Reshaping a nanobody against acyl carrier protein

The binder, a nanobody, covers a mostly helical surface of acyl carrier protein from Periweissella, where hydrophobic side chains lie among acidic ones. Nothing here was made or tested; structures and outcomes alike are computed.

Target: MTKQDIYNTISASIMEQFNLSADKIKPELNFLNDIDADSIDFVELVLDLEDHFDVEIPDEDAEKLVTLQNTVDYIADKKGITA

Starting binder: QVQLVESGGGLVQVGGSLRLSCVVSGSISSFYLTGWYRQAPGKRREMVADILFETIINYAGSVKGRFTISRDNAKKTSYLQMNNVKPEDTGVYYCRLVSRGNYWGQGTQVTVSS

The predicted pose of the binder on its target:
């Protein structure tokens, strides 16, 4: 599994959950500002990440997952993936 | 099994204060979204305040500047400090927890008298 694989997986999840087209997917995509998502939607996103990648994401880490790239980097770090 | 129990409701005079508490019991790994909702007779249940994770706080416009939500994760407790209460604040107040489940308390009555 590479960082690109993680990026592609998270991108597909976001497109499905928020009904976004692929042209909206960019590393700088901001989940709070660029997506019409409420607090419950963001909780569901974090729960989906936990399930897809088999990780636990504590509250203090979850609040930092603001962009697509931030989230990819976090998951890669938790999985020990450098490239 | 997760349970939410509200306390602190009661009769309060206009301009007064109350502090509501919600204790979470049972096994839960994360609190993610904690909130307070209220329902007046004949009205729909409405959000009053919530706190996402530990720092992202939202208030209904009608309570902004008067109510404060907070959370003490060590005590598994959510708080709603209600200051300068108004007659329109009368209703049943419910705490809510959204994590792997969507949990509600049984509610506590707040009655604002003039």
């Amino acid at each position: 599994m590479t960082k690109q694989d993680i990026y592609n997986t998270i991108s597909a999840s976001i497109m499905e959950q928020f009904n976004l087209s692929a042209d909206k997917i960019k590393p700088e995509l901001n989940f709070l500002n660029d997506i019409d998502a409420d607090s419950i939607d963001f909780v569901e996103l974090v729960l989906d990440l936990e399930d897809h990648f088999d990780v636990e994401i504590p509250d203090e880490d979850a609040e930092k997952l603001v962009t697509l790239q931030n989230t990819v980097d976090y998951i890669a770090d938790k999985k020990g993936i450098t490239a | 099994q997760v349970q939410l129990v509200e306390s602190g409701g009661g009769l309060v005079q206009v301009g007064g204060s109350l502090r509501l508490s919600c204790v979470v019991s049972g096994s839960i790994s994360s609190f993610y979204l904690t909130g307070w909702y209220r329902q007046a007779p004949g009205k729909r249940r409405e959000m009053v305040a919530d706190i996402l994770f530990e720092t992202i706080i939202n208030y209904a416009g009608s309570v902004k500047g008067r109510f404060t939500i907070s959370r003490d994760n060590a005590k598994k407790t959510s708080y709603l400090q209600m200051n300068n209460v108004k007659p329109e604040d009368t209703g049943v107040y419910y705490c809510r927890l959204v994590s792997r489940g969507n949990y509600w308390g049984q509610g506590t009555q707040v009655t604002v008298s003039s």

Numbering runs sequentially along each chain, not by an antibody scheme. Every substitution is in the binder, and each mutant is built on and compared with the best design so far.

Phe53, in CDR2, rests against target Phe42, Val46, Ala62 and Glu63. Is the Phe53→Asn mutant predicted to be a stronger binder?

Prediction: No, weaker. Asn53 hydrogen-bonds to target Glu63 and the Asp59 backbone, but the binder shifts and its Tyr32 loses hydrophobic contacts. Polar bonds apparently cannot replace the ring's packing.

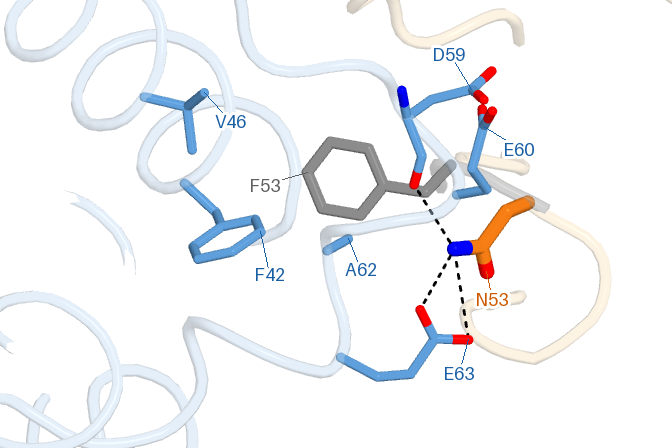
Phe53→Asn near target Phe42, Val46 and Glu63, with the old side chain gray, the new one orange and target residues blue. Throughout, dashed lines are the polar contacts of just the one model drawn; the text goes by what most predictions agree on, which may be fewer bonds.

Ser30, in CDR1, grazes target Ile57 and Asp59; Thr55, in CDR2, touches and hydrogen-bonds to target Glu63. Is the binder expected to attach better after Ser30→Asn/Thr55→Ser?

Prediction: Yes, better, and both substitutions carry forward. Asn30 remains peripheral, while Ser55 bonds to Glu63 through both backbone and side chain. Binder Phe53 also reaches target Val43. A closer CDR2 fit may help, but neither substitution is isolated.

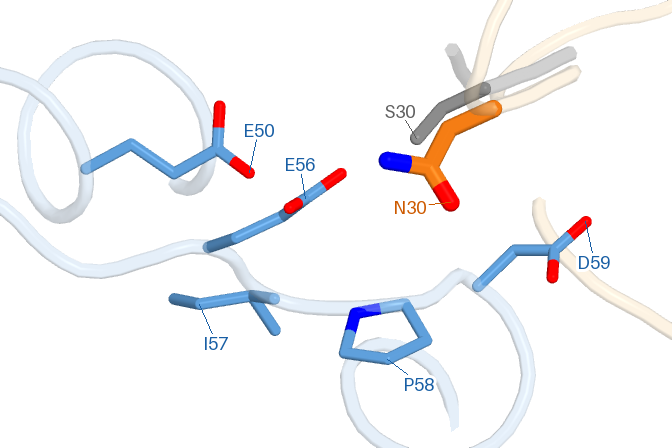
Ser30→Asn near target Glu56, Ile57 and Asp59.

Ser55 now holds target Glu63 by hydrogen bonds. Does Ser55→Arg leave predicted affinity intact?

Prediction: No, it drops. Despite its complementary charge, Arg55 only brushes target Glu63 and Leu32, and binder Glu54 loses its backbone bond to Glu63. Arginine is probably too long for this close approach.

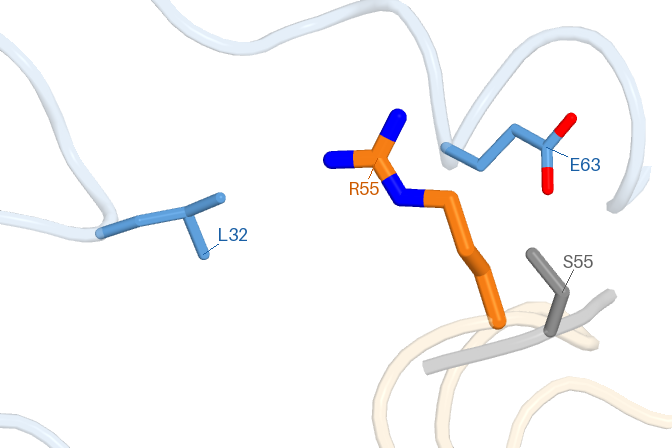
Ser55→Arg near target Leu32 and Glu63.

In CDR1, Ser29 skims target Glu56, and Leu33 lies against target Ser39 and Ile40. How does Ser29→Asn/Leu33→Trp compare in predicted affinity?

Prediction: It closely matches the best design so far, which stays. Asn29 makes no lasting contact, and Trp33 meets the same partners as leucine, suggesting room for bulk but little reward.

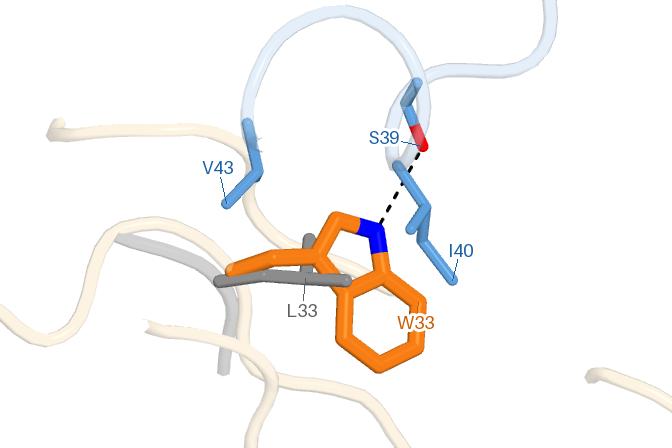
Leu33→Trp near target Ser39, Ile40 and Val43.

Ser29 lies lightly against target Glu56, while Ser55 bonds to target Glu63. True or false: Ser29→Asn/Ser55→Gly would bind better in the model?

Prediction: False, it would do far worse, with no reliable binding arrangement. Asn29 was tolerated in the previous pair, so suspicion falls on glycine, which removes the hydroxyl and may loosen the loop.

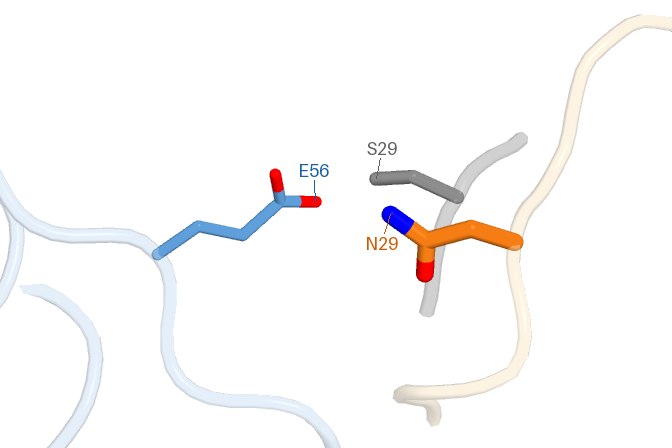
Ser29→Asn near target Glu56, with the mutant laid onto the earlier design's pose.

Phe53 currently contacts target Phe42, Val43, Val46, Asp59, Ala62 and Glu63. Would Phe53→Leu be expected to bind more weakly or more strongly?

Prediction: Much more weakly. Leu53 loses both valines, and neighboring binder residues lose contacts with Glu63. Hydrophobicity alone seems insufficient without the ring's reach.

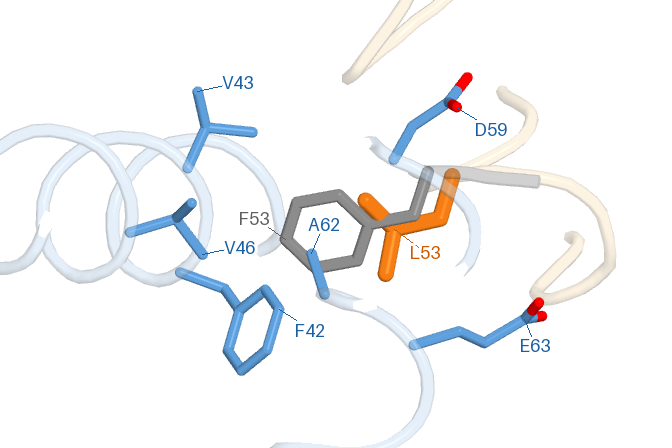
Phe53→Leu near target Phe42, Val43 and Val46.

Leu52, in CDR2, sits against target Ser39 and Phe42. Is Leu52→Glu predicted to make a stronger binder?

Prediction: No, a far weaker one, whose placement is uncertain. Glutamate probably suffers from burying a charge beside Phe42 on an already acidic target.

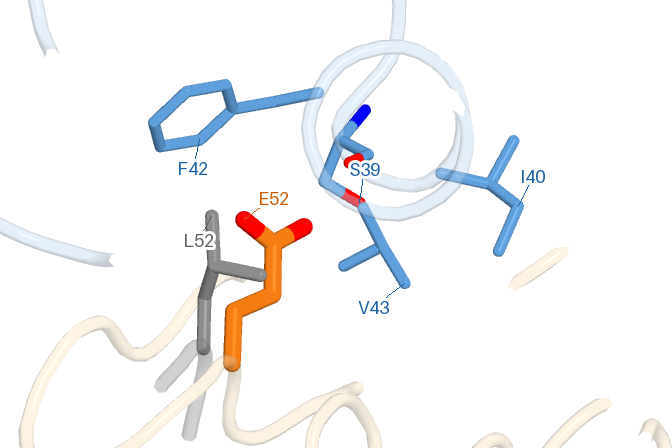
Leu52→Glu near target Ser39 and Phe42.

Tyr32, in CDR1, lies across target Val43, Val46, Leu47 and Asp59, hydrogen-bonding to target Glu50 and the Ile57 backbone. Is attachment expected to improve after Tyr32→Phe?

Prediction: No, it is about as before, and tyrosine stays. Phe32 keeps the packing without the hydrogen bonds, so the hydroxyl apparently adds little net benefit.

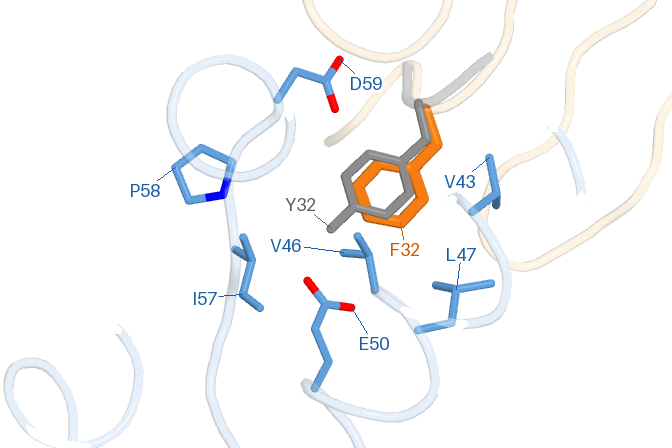
Tyr32→Phe near target Val43, Leu47 and Glu50.

Phe53 covers the target patch around Phe42; Arg100, in CDR3, touches target Leu47 and forms salt bridges with target Glu50 and Asp51. Does Phe53→Lys/Arg100→Leu preserve predicted affinity?

Prediction: No, it falls steeply, and no dependable complex emerges. Losing either the aromatic packing or the salt bridges could be responsible.

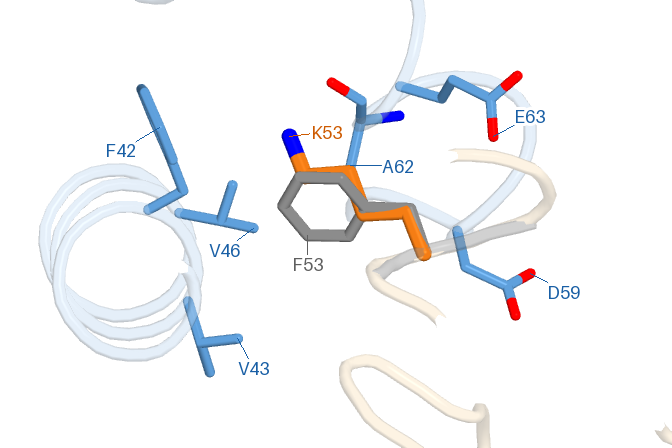
Phe53→Lys near target Phe42 and Val46, with the mutant laid onto the earlier design's pose.

Tyr32 sets its ring on target Val43, Val46 and Leu47, between target Glu50 and Asp59. How does Tyr32→Arg compare in predicted affinity?

Prediction: It outperforms the best design so far and replaces it. Arg32 gives up Val46 and Leu47 but keeps Val43 and the bond to the target's Ile57 backbone, and forms salt bridges with Glu50 and Asp59. Pairing with both acids likely outweighs the lost packing.

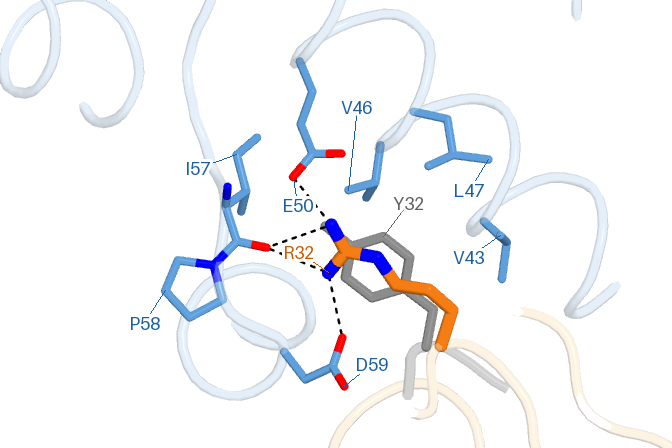
Tyr32→Arg near target Val43, Glu50 and Asp59.

Phe53 contacts target Phe42 and nearby valines; Glu54, also in CDR2, presses against like-charged target Asp59 and bonds through its backbone to target Glu63. True or false: Phe53→Arg/Glu54→His would improve modelled binding?

Prediction: False, it would be far worse, with no trustworthy pose. Given the earlier replacements of Phe53, losing that ring is the likelier cause, though histidine's effect is unknown.

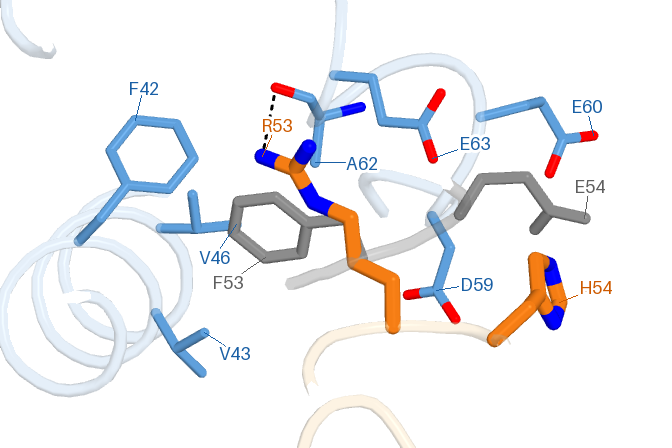
Phe53→Arg/Glu54→His near target Phe42, Asp59 and Glu63.

Ser55 offers both its hydroxyl and its backbone to target Glu63. Would Ser55→Tyr be expected to weaken or strengthen binding?

Prediction: Weaken it. Tyr55 keeps the backbone bond and leans on Glu63, but the side-chain bond disappears, probably because its hydroxyl sits too far out.

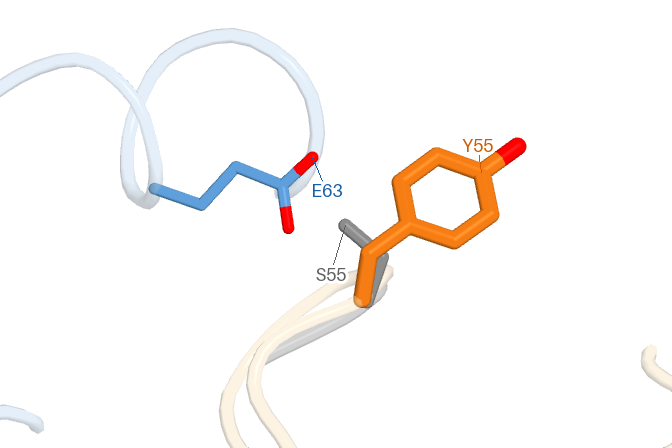
Ser55→Tyr near target Glu63.

Phe31, in CDR1, hardly meets target Asp59; Asn58, in CDR2, hydrogen-bonds to target Ser39. Is Phe31→Leu/Asn58→Leu predicted to be a stronger binder?

Prediction: No, it binds about as well and is not kept. Both leucines make only glancing contact. The Ser39 bond seems dispensable, although a new backbone bond from binder Arg32 to Asp59 may compensate.

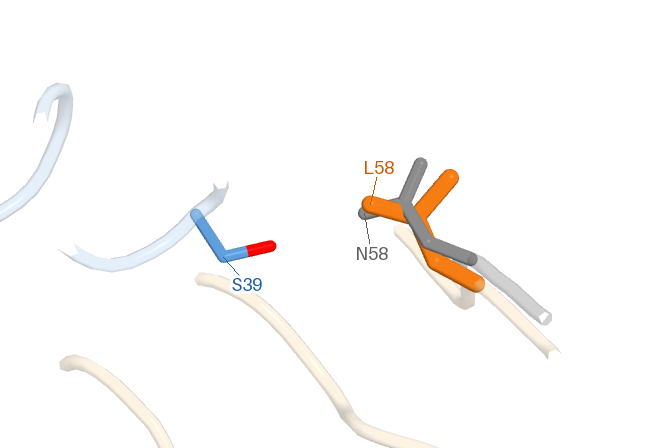
Asn58→Leu near target Ser39.

Arg32 bridges target Glu50 and Asp59, and Leu33 rests on target Ser39 and Ile40. Should the modelled binder attach better after Arg32→Trp/Leu33→Met?

Prediction: No, far less well. Trp32 spreads over target Val43, Val46 and Leu47 and hydrogen-bonds to Asp59, but both salt bridges vanish, and Met33 scarcely reaches its partners. Either loss could matter.

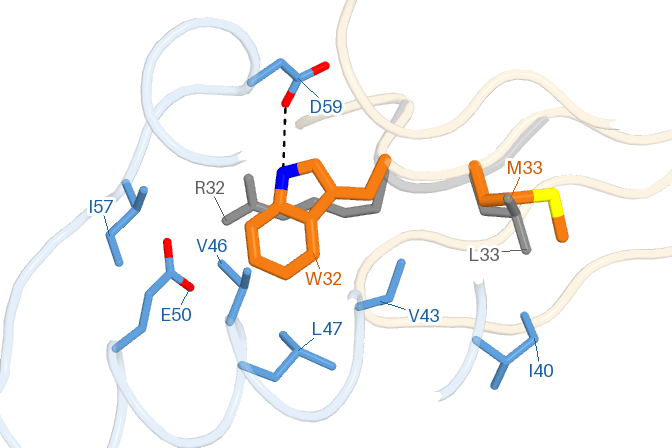
Arg32→Trp/Leu33→Met near target Ile40, Glu50 and Asp59.

Phe53 still spans target Phe42, Val43 and Val46. With binder Arg32 now present, does Phe53→Leu leave predicted affinity intact?

Prediction: No, it drops, though less sharply than before. Leucine again misses both valines, supporting the inference that this patch needs a broader side chain.

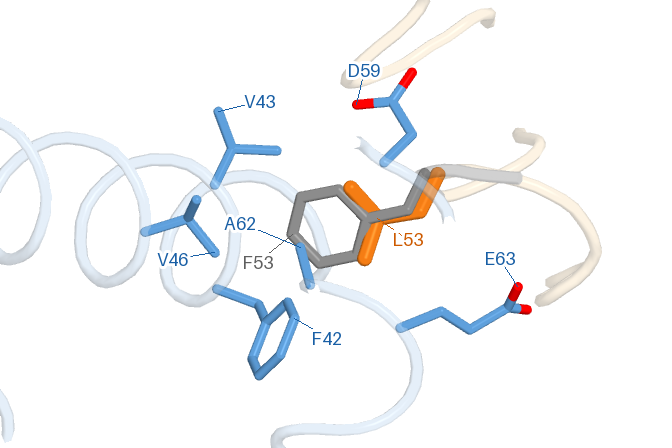
Phe53→Leu near target Val43, Val46 and Ala62.

Asn30 just brushes target Asp59, while Phe53 reaches from target Phe42 to Glu63. How does Asn30→Ile/Phe53→Ile compare in predicted affinity?

Prediction: It falls far short. The binder moves, Ile30 meets target Glu56, and Ile53 retains only Glu63. Abandoning the hydrophobic patch is the probable cost, though the substitutions are not separated.

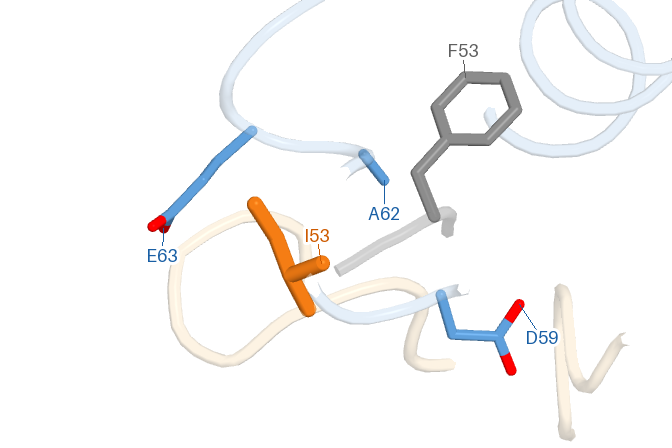
Phe53→Ile near target Asp59, Ala62 and Glu63, with the old binder laid onto the new pose.

Phe31 makes faint contact with target Asp59; Glu54 crowds that same acid and bonds through its backbone to target Glu63. True or false: Phe31→Glu/Glu54→Val would improve modelled binding?

Prediction: True, and both substitutions are kept. Glu31 remains marginal, while Val54 nestles against target Asp59, Glu60 and Glu63 and preserves the backbone bond. Relief of charge repulsion is plausible, but valine was not tried alone.

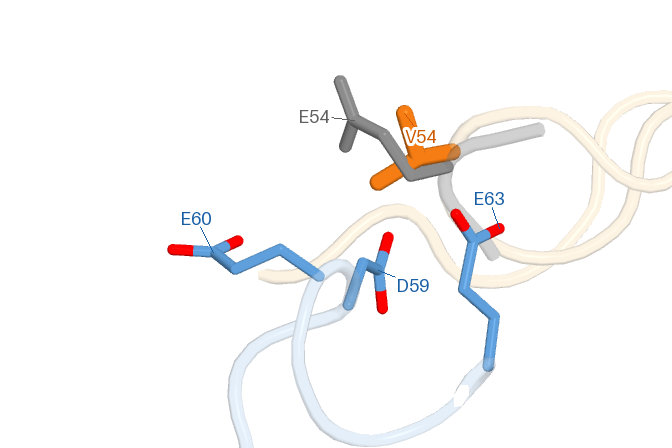
Glu54→Val near target Asp59, Glu60 and Glu63.

That mutant is the overall best, carrying Ser30→Asn/Phe31→Glu/Tyr32→Arg/Glu54→Val/Thr55→Ser. It has a confidently modelled interface and is predicted to bind far better than the start.

Final binder: QVQLVESGGGLVQVGGSLRLSCVVSGSISNERLTGWYRQAPGKRREMVADILFVSIINYAGSVKGRFTISRDNAKKTSYLQMNNVKPEDTGVYYCRLVSRGNYWGQGTQVTVSS

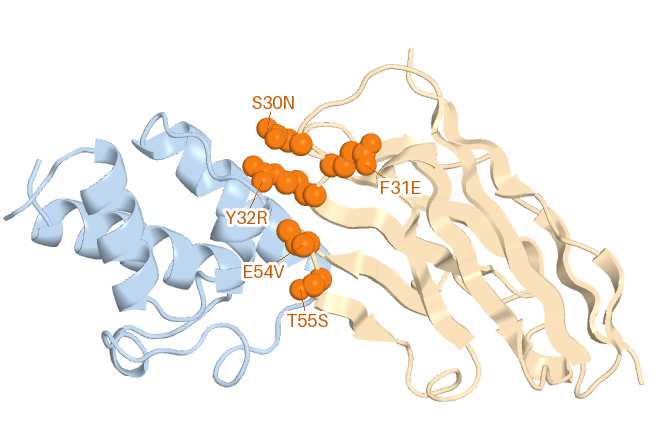
The final complex, with the target pale blue, the binder pale orange and side chains that differ from the start as orange spheres.

For this target, the predictions favor a hydrophobic center with polar partners for the surrounding acids. Binder Phe53 supplies a broad ring over target Phe42, Val43 and Val46, supported by hydrophobic residues at binder positions 52 and 33. Binder Arg32 pairs with target Glu50 and Asp59, and binder Arg100, never changed alone, with target Glu50 and Asp51. Target Glu63 appears to prefer a small hydroxyl side chain at binder position 55, with a compact neutral one at 54. Binder positions 29 to 31 and 58 seem less demanding. The predictions argue against smaller or charged residues at binder position 53, an acid at 52, and bulk or probably glycine at 55.